An antibody Fv against ribosomal protein uL13

The surface we are looking at is formed by two helical stretches and nearby loops of the large ribosomal subunit protein uL13 from Methanococcus maripaludis. It mixes aromatic and aliphatic side chains with charged and polar ones. Every structure and every change in binding here comes from a prediction model, with nothing measured at the bench.

The target sequence: MVVVNAENAVVGRLASYVAKLALSGEEITVVNAEKAIMTGNKEYIFQKYVQLRTRKSISNPKKMGPKYPRRPDDIVRRVIRGMLPYKKPRGVEAFKKIKIEVGVPEGVSIDINLGSAPNTIKYVTVGELSQFLGAKF

The starting Fv: VH: QVQLQQSGAELVKPGASVKLSCKASGYTLTINLMNWVRQRPEQGLEWIGWIMPRAGAIQYNEKFKGKATLTTDTSSSTAYMQLSRLTSEDSAVYFCARLLLPNMHSYWGQGTLVTVSA VL: DIVMTQSPATLSVTPGDRVSLSCRASQSIYGLLHWYQQKSHESPRLLIKYANELLSGIPSRFSGSGSGSDFTLSINSVEPEDVGVYYCQNATLSSFTFGAGTKLELK

A model of the two together, with the target as the first chain:
């Protein structure tokens, strides 16, 4: 099992890395999911996710479609899923090997740090986005 | 450039309903929440709710559920709020507002005065 | 719904005073709080977003602090033009509720 720290890691880069490890057969636990980052303007990112959460169902136009997740761990999990062939057996098996945690579970040691301290780049954390969407964690 | 033009003042009797409009120009209505806010005489701001125009998703302040109904007509870039079962406590100025924009100040309509008089 | 409580209701000041306006949320809203100023006969104007981010064009004498449920708007040297009502607003998507306001007036 490989423990990957998401703190200050750009979500897309984090997800690509974790997906590659899972496809190679590794079991992965991602920690500090709420501290992963998305680069760009905060309001633009918030507006994007409002749209994702308010889309209508394709199969029943009278009701809302499948809701995009609000919790930090679920958001990161969804991005990772998008990096896998999750509709094929190989991707399904890889996806099952990935666990995503808010914070760091007791007794867990970090093996890999993918993030670096941002200094001049505009960003929002996955935690901040989750808070905006109304998640409790 | 962004403008929110609201409908004119309303004078109505208790128990009646009224439908207020807010026409947006200078931006695409379909991608932004439209908020409605009430301000009673000599009182503070009260958030009523928001609507996501094309998707039709709506969130109300619990205080206004059953009182306010939000709709949109995206073809005319217009948001609507219907207020029902009006009482004198509903006499106020009603604003529409865009409150979530990148790197920008909030945008408010000019307000619509609603007077409920027996 | 999240209730926003502001205090004091009215604050009488002399130009040059340092003042602080309080806002408390009924539950944690993290840093998702905005501050507005409303002058007489005007629409509200956003001053500070996300508790502490001052908007461009707003004088540097304004600042915001706090997180969780307790927030403060500070004016380090009040100017006569700062007269008006100040509102805090919960900025979480489920409830954009305002506080009742703090009226800032000159003695």
């Amino acid at each position: 099992m490989v423990v990957v720290n998401a703190e200050n890691a750009v979500v897309g880069r984090l997800a690509s890395y974790v997906a590659k490890l899972a496809l190679s057969g590794e079991e992965i636990t991602v920690v500090n999911a709420e501290k992963a980052i998305m680069t760009g303007n905060k309001e633009y990112i918030f507006q994007k996710y409002v749209q994702l959460r308010t889309r209508k169902s394709i199969s029943n136009p009278k009701k809302m479609g499948p809701k995009y997740p609000r919790r930090p761990d679920d958001i990161v999990r969804r991005v990772i899923r998008g990096m896998l062939p999750y509709k094929k057996p190989r991707g399904v098996e890889a996806f099952k090997k990935i666990k995503i945690e808010v914070g760091v579970p007791e007794g867990v040691s970090i093996d890999i740090n993918l993030g670096s301290a941002p200094n001049t780049i505009k960003y929002v954390t996955v935690g901040e986005l989750s808070q905006f969407l109304g998640a409790k964690f | 450039q962004v403008q929110l033009q609201q409908s004119g003042a309303e004078l109505v009797k208790p128990g009646a309903s009224v439908k207020l409009s807010c026409k947006a120009s200078g931006y695409t209505l379909t991608i932004n929440l439209m908020n409605w806010v009430r301000q009673r005489p000599e009182q503070g701001l009260e958030w009523i709710g928001w609507i996501m125009p094309r998707a039709g998703a709506i969130q109300y302040n619990e205080k206004f559920k059953g009182k306010a109904t939000l709709t949109t007509d995206t073809s005319s870039s217009t948001a609507y709020m219907q207020l029902s079962r009006l009482t004198s406590e509903d006499s106020a100025v009603y604003f529409c507002a865009r409150l979530l924009l990148p790197n920008m100040h909030s945008y408010w309509g000019q307000g619509t005065l609603v007077t409920v008089s027996a | 719904d999240i209730v926003m409580t502001q205090s004091p209701a009215t604050l009488s000041v002399t130009p040059g005073d340092r003042v602080s306006l309080s806002c408390r949320a009924s539950q944690s809203i993290y840093g998702l709080l905005h501050w507005y100023q409303q002058k007489s006969h005007e629409s509200p104007r956003l001053l500070i977003k996300y508790a502490n981010e001052l908007l461009s064009g707003i004088p540097s004498r304004f600042s915001g602090s706090g997180s969780g449920s307790d927030f403060t708007l500070s004016i380090n040297s009040v100017e006569p033009e700062d007269v008006g009502v100040y509102y805090c607003q919960n900025a979480t998507l489920s409830s954009f509720t305002f506080g009742a306001g703090t009226k800032l007036e000159l003695k």

Binder residues carry HC or LC, for heavy or light chain, and are numbered sequentially along each chain; residues without a prefix are the target's. Each candidate is built on the reference, our best design so far, and compared with it.

We begin with isoleucine in place of HC Arg54 and aspartate in place of HC Leu100. This candidate comes out far behind in the prediction, with no reliable pose. In the reference, HC Arg54 only grazes Lys56, while HC Leu100 rests against Glu43. An aspartate there would put acid beside acid, a plausible liability.

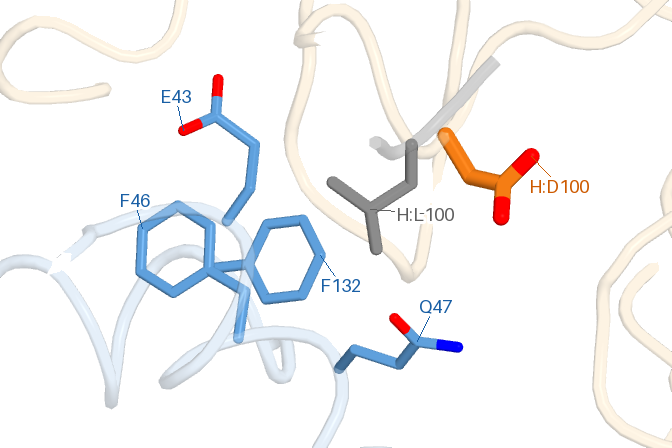
Aspartate in place of HC Leu100 near Glu43, Phe46, Gln47 and Phe132, with the old side chain gray, the new one orange and the target's residues blue. Only one of the repeated predictions is pictured each time, with dashes for its possible hydrogen bonds; the description keeps to bonds found in a majority of the models.

Next come proline in place of LC Tyr50 and asparagine in place of LC Thr92. The pair is predicted to diminish binding sharply, and the model cannot place the Fv with confidence. The threonine hardly touches the target, but the tyrosine, in CDR-L2, lies against Lys42, Glu43 and Phe46 and hydrogen-bonds to Glu43. Proline offers neither its reach nor its hydroxyl.

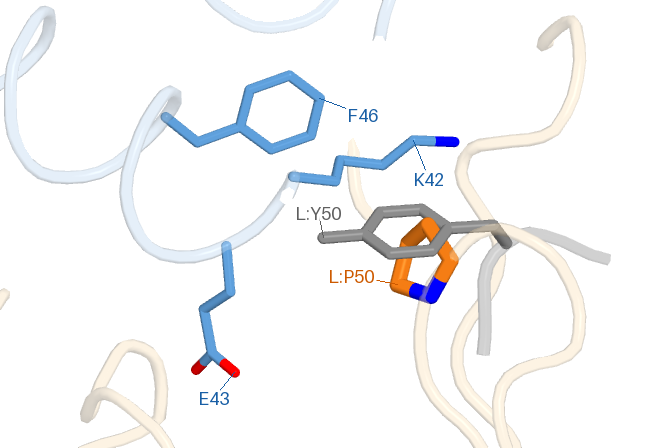
Proline in place of LC Tyr50, with Lys42, Glu43 and Phe46.

With threonine in place of LC Tyr30 and asparagine in place of LC Lys49, the Fv is much less likely to bind, by the model. No dependable pose emerges. The tyrosine packs against Gln131 and the framework lysine forms a salt bridge with Glu43, so losing either the ring or the charge could be responsible.

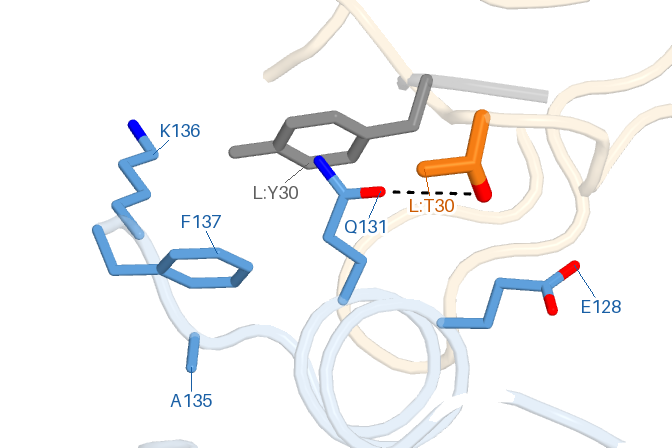
Threonine in place of LC Tyr30, with Glu128, Gln131 and Phe137.

Now take phenylalanine in place of both HC Ile31 and HC Leu101, proline in place of LC Leu32, and arginine in place of LC Thr92. The set is predicted to be strongly deleterious, and the pose is uncertain. HC Ile31 hydrogen-bonds to Gln47 and Gln51 through its backbone, and LC Leu32 sits against Gln131 and Phe132; the other positions make only glancing contact. Proline could disturb CDR-L1, but we cannot apportion blame.

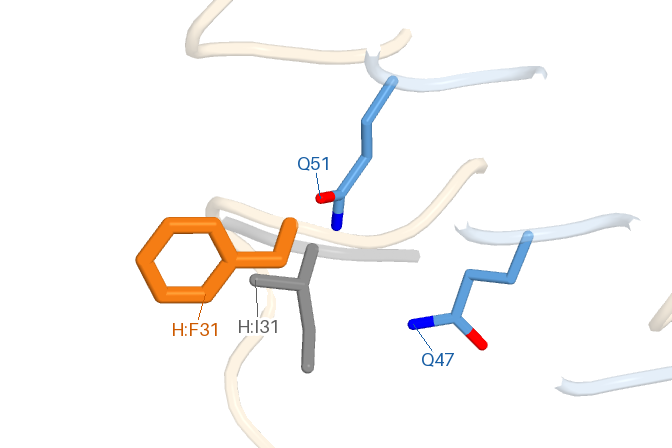
Phenylalanine in place of HC Ile31, overlaid on the earlier design's pose, with Gln47 and Gln51.

Another candidate has glutamate in place of both HC Ala57 and LC Gly31, isoleucine in place of LC Ala91, and arginine in place of LC Ser94. It comes out ahead in the prediction and becomes the reference. HC Glu57 trades alanine's contact with Thr54 for salt bridges to Arg53 and Arg70. LC Glu31, despite nearby Glu128, pairs with Lys42, which LC Glu53 releases. LC Arg94 reaches Gly134 and Lys136, packing there despite the like charge, while LC Ile91 only brushes Phe132, as alanine did. The new charge pairs probably help, though none is tested alone.

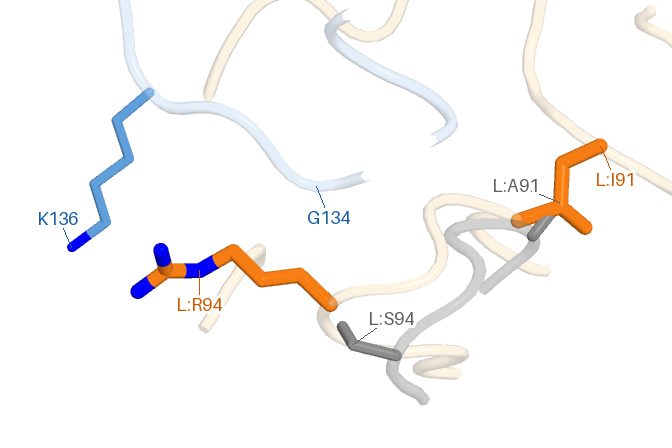
Arginine in place of LC Ser94 and isoleucine in place of LC Ala91, with Gly134 and Lys136.

What about glutamine in place of LC Tyr30 and glutamate in place of LC Arg94? They are predicted to diminish binding greatly. The glutamate does form a salt bridge with Lys136, but it gives up arginine's packing. The glutamine keeps only Gln131, where the ring also covered Gly127 and Glu128, and LC Glu31 loses Lys42. The new charge pair apparently cannot repay those losses.

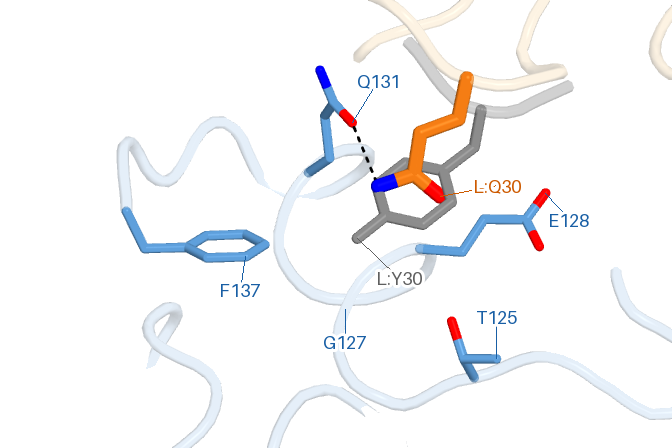
Glutamine in place of LC Tyr30, with Gly127, Glu128 and Gln131.

Leucine in place of LC Thr92, together with tryptophan in place of LC Leu93, falls far behind in the prediction. The new leucine contacts Phe132 instead of Gln131. The tryptophan keeps the old contacts with Phe132 and Leu133, backbone hydrogen bond included, and adds Val50 and Thr54. But the pose shifts, and LC Tyr30 leaves Gly127 and Glu128. Extra bulk in CDR-L3 may be prying CDR-L1 from its seat.

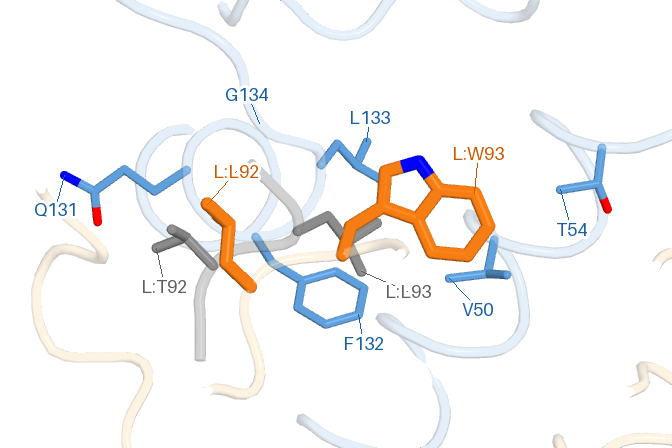
Tryptophan in place of LC Leu93 and leucine in place of LC Thr92, with Val50, Thr54, Phe132 and Leu133.

We turn to leucine in place of HC Ile31 and phenylalanine in place of HC Leu101. These are predicted to boost binding, and both enter the reference. HC Leu31 settles against Gln51, which isoleucine by now only skimmed. In CDR-H3, a faint touch on Glu43 gives way to a ring against Glu43, Phe46, Gln47, Val50 and Phe132, plausibly filling a largely hydrophobic space between the helices. The same phenylalanine appeared in an earlier losing set, so a group's fate need not describe each member.

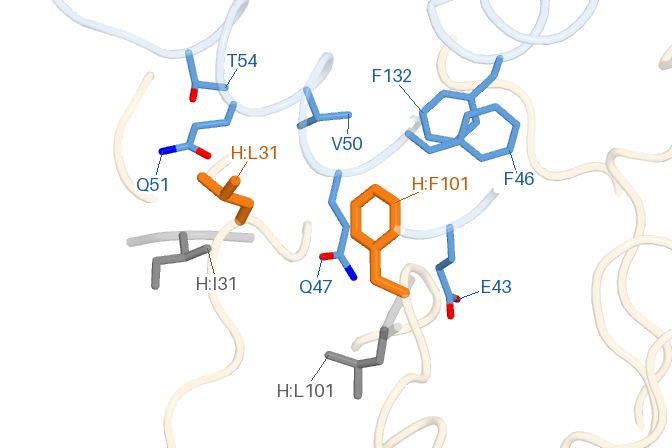
Phenylalanine in place of HC Leu101 and leucine in place of HC Ile31, with Phe46, Gln47, Val50, Gln51 and Phe132.

Histidine in place of HC Leu31 and leucine in place of LC Ile91 make the Fv less likely to bind, by the model. Histidine largely lets go of Gln51, while either side chain at LC 91 barely reaches Phe132. The lost packing is the visible difference, although effects within the Fv could also matter.

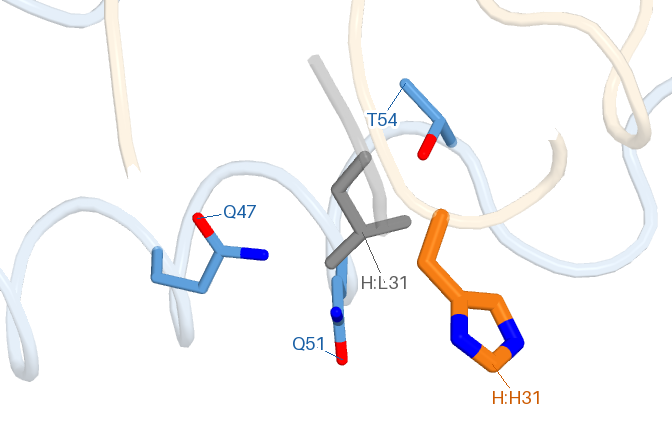
Histidine in place of HC Leu31, with Gln47, Gln51 and Thr54.

Consider methionine in place of HC Leu31, leucine in place of HC Pro102, histidine in place of LC Leu32, and lysine in place of LC Tyr50. The combination is predicted to be severely deleterious, leaving no trustworthy pose. The HC mutations alter the Gln51 contact and a proline that scarcely meets Glu43. On the LC, Leu32 nestles among Phe46, Glu128, Gln131 and Phe132, and Tyr50 also covers Phe46. More polar replacements probably suit that aromatic patch poorly.

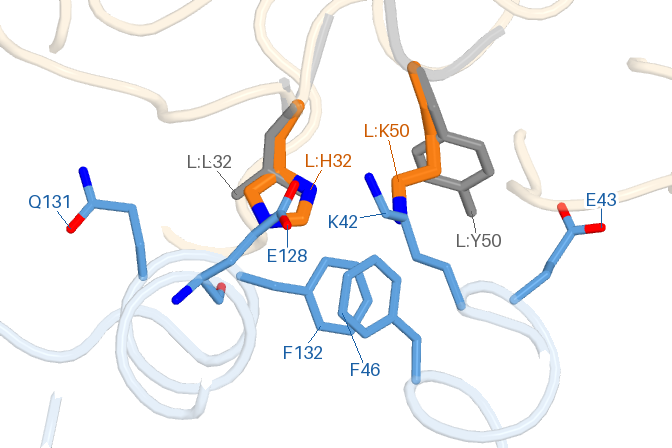
Histidine in place of LC Leu32 and lysine in place of LC Tyr50, overlaid on the earlier design's pose, with Lys42, Glu43, Phe46 and Phe132.

Now we have phenylalanine in place of HC Glu57, lysine in place of HC Phe101, leucine in place of LC Tyr30, and arginine in place of LC Leu32. Binding is predicted to diminish steeply, and the model finds no convincing placement. The mutations remove the acid paired with Arg53 and the ring that now spans Gly127, Glu128, Gln131 and Phe137. They also put charges where hydrophobic side chains met Phe46 and Phe132, which is likely costly.

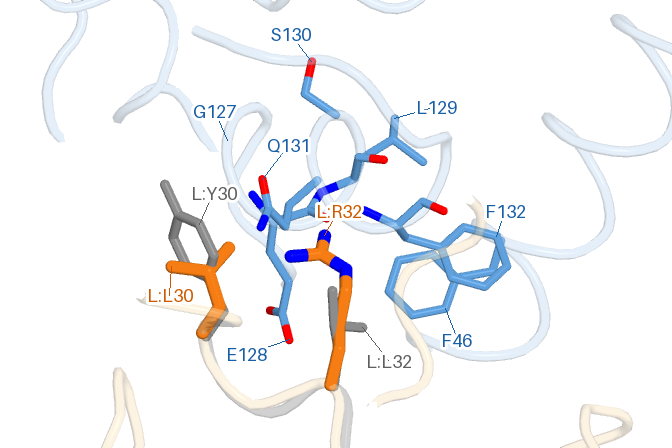
Arginine in place of LC Leu32 and leucine in place of LC Tyr30, overlaid on the earlier design's pose, with Phe46, Glu128, Gln131 and Phe132.

A candidate with threonine in place of LC Tyr50 and proline in place of LC Ile91 comes out behind in the prediction. Threonine makes no lasting contact, abandoning Lys42, Glu43 and Phe46, while proline skims Phe132 much as isoleucine did. HC Glu57 also loses Arg53. With the other replacements of LC Tyr50, this suggests that a broad ring suits the site.

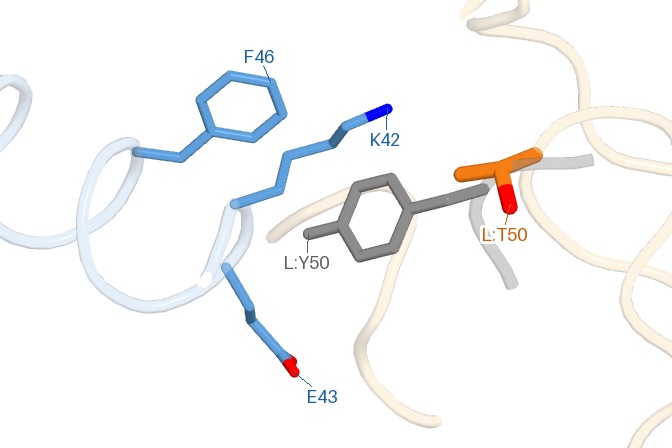
Threonine in place of LC Tyr50, with Lys42, Glu43 and Phe46.

Arginine in place of LC Thr92 and aspartate in place of LC Arg94 leave the Fv far less likely to bind, by the model. Where threonine packed against Gln131, the new arginine hydrogen-bonds to the backbone of Gln131, Gly134 and Ala135. Yet aspartate loses Lys136 and hardly reaches Gly134, and CDR-L1 gives up contacts with Gly127, Glu128 and Gln131. The added hydrogen bonds seem not to compensate.

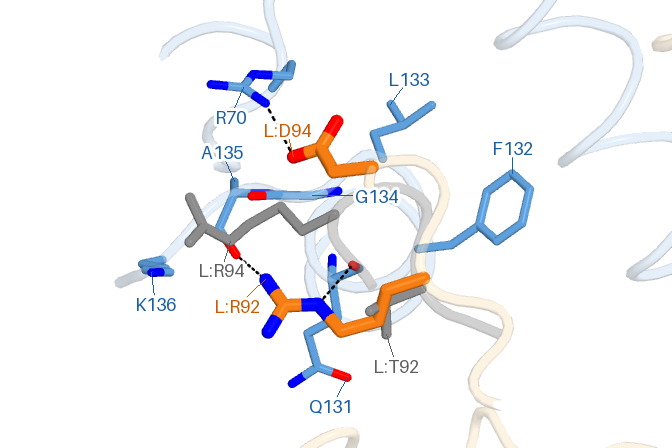
Arginine in place of LC Thr92 and aspartate in place of LC Arg94, with Gln131, Gly134, Ala135 and Lys136.

Then there is aspartate in place of HC Leu29, with serine in place of LC Thr92. This pair is predicted to be beneficial and is carried into the reference. Neither residue at HC 29 holds a target contact, so contacts cannot explain its role. Serine exchanges packing on Gln131 for a hydrogen bond to its backbone, while LC Ile91 closes onto Phe132 and HC Glu57 regains Arg70. A small donor may let CDR-L3 sit more snugly, though the serine is never isolated.

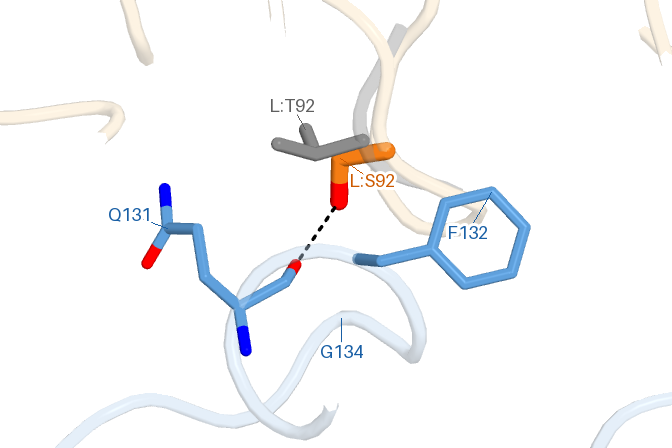
Serine in place of LC Thr92, with Gln131, Phe132 and Gly134.

Serine in place of HC Ala55 and threonine in place of HC Ile58 are predicted to be roughly neutral, so the reference stands. Serine contacts Met64 rather than Thr54, and HC 58 stays clear of the target. LC Tyr50 gains a hydrogen bond to Glu43, while HC Glu57 loses Arg70 and LC Leu93 loses packing on Phe132. These changes may simply cancel.

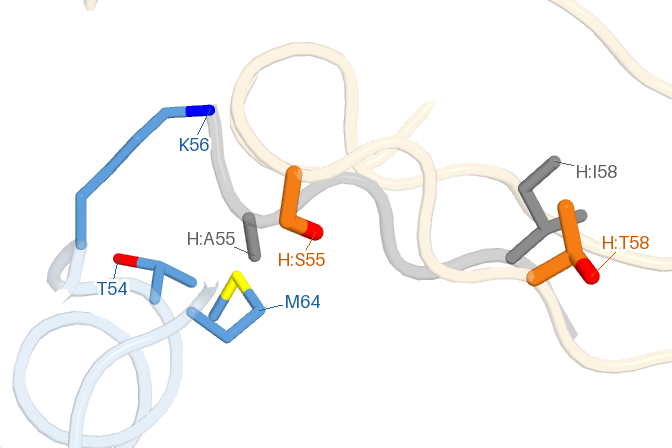
Serine in place of HC Ala55 and threonine in place of HC Ile58, with Thr54, Lys56 and Met64.

With glutamine in place of LC Ile29 and lysine in place of LC Tyr30, the Fv comes out behind in the prediction. LC 29 only grazes Gln131 either way. Lysine keeps Gly127 and Glu128 but loses Gln131 and Phe137, and no salt bridge appears. A flexible chain seems a poor substitute for the flat ring.

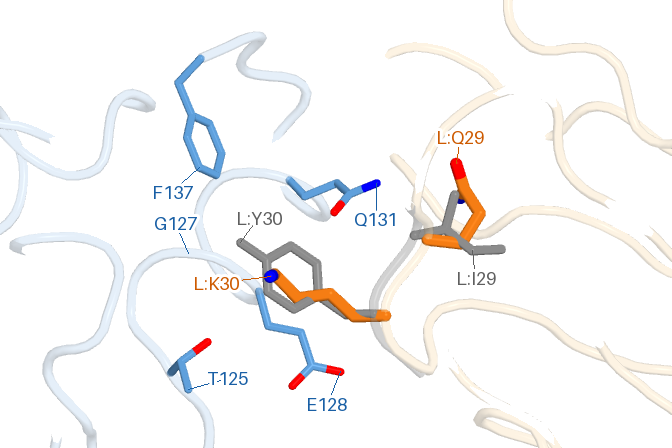
Lysine in place of LC Tyr30 and glutamine in place of LC Ile29, with Gly127, Glu128, Gln131 and Phe137.

Glutamine in place of HC Phe101 and glycine in place of LC Glu31 are predicted to diminish binding. Glutamine gives up the ring's packing on Gln47 and Val50, merely brushing Glu43. Glycine loses the salt bridge to Lys42 and the backbone hydrogen bond to Glu128, and HC Glu57 parts from Arg53. Any of these losses could contribute.

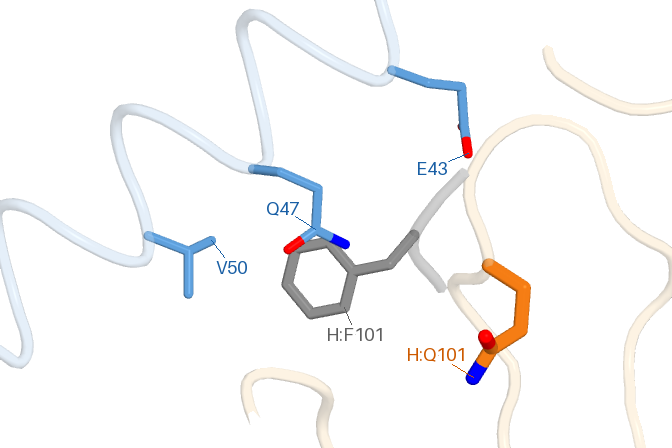
Glutamine in place of HC Phe101, with Glu43, Gln47 and Val50.

Our best design overall therefore carries HC Asp29, Leu31, Glu57 and Phe101, with LC Glu31, Ile91, Ser92 and Arg94. It comes out far ahead of the start in the prediction, with a confidently modelled interface.

Its sequence: VH: QVQLQQSGAELVKPGASVKLSCKASGYTDTLNLMNWVRQRPEQGLEWIGWIMPRAGEIQYNEKFKGKATLTTDTSSSTAYMQLSRLTSEDSAVYFCARLLFPNMHSYWGQGTLVTVSA VL: DIVMTQSPATLSVTPGDRVSLSCRASQSIYELLHWYQQKSHESPRLLIKYANELLSGIPSRFSGSGSGSDFTLSINSVEPEDVGVYYCQNISLRSFTFGAGTKLELK

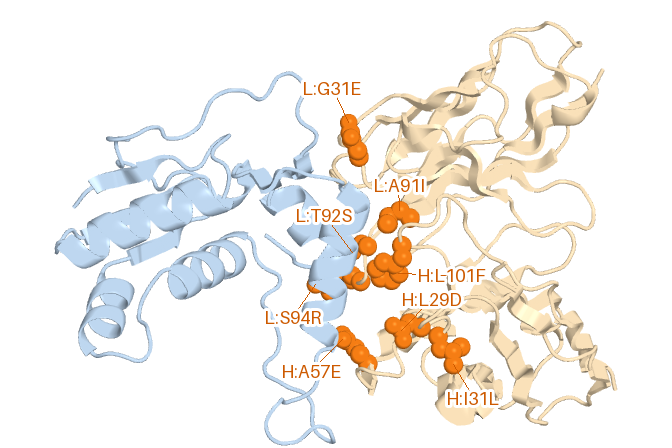
The final complex, with the target pale blue, the binder pale orange and the side chains that differ from the start as orange spheres.

So what does this target want? Bearing in mind that every mutation came in company, the predictions favor a hydrophobic center over Phe46, Val50, Phe132 and Leu133, supplied by phenylalanine at HC 101 and aliphatic side chains at HC 100 and LC 32, 91 and 93. They favor tyrosines on the flanks, at LC 30 over Gly127, Glu128, Gln131 and Phe137, and at LC 50 over Lys42, Glu43 and Phe46.

Around that center, they favor acids at HC 57 for Arg53 and Arg70 and at LC 31 for Lys42, with lysine at LC 49 for Glu43. In CDR-L3, a small serine at LC 92 and a long arginine at LC 94 hydrogen-bond to the target's backbone. The predictions argue against polar or charged residues in the center, replacing either tyrosine, extra bulk at LC 92 and 93, and an acid at LC 94, even with Lys136 close by.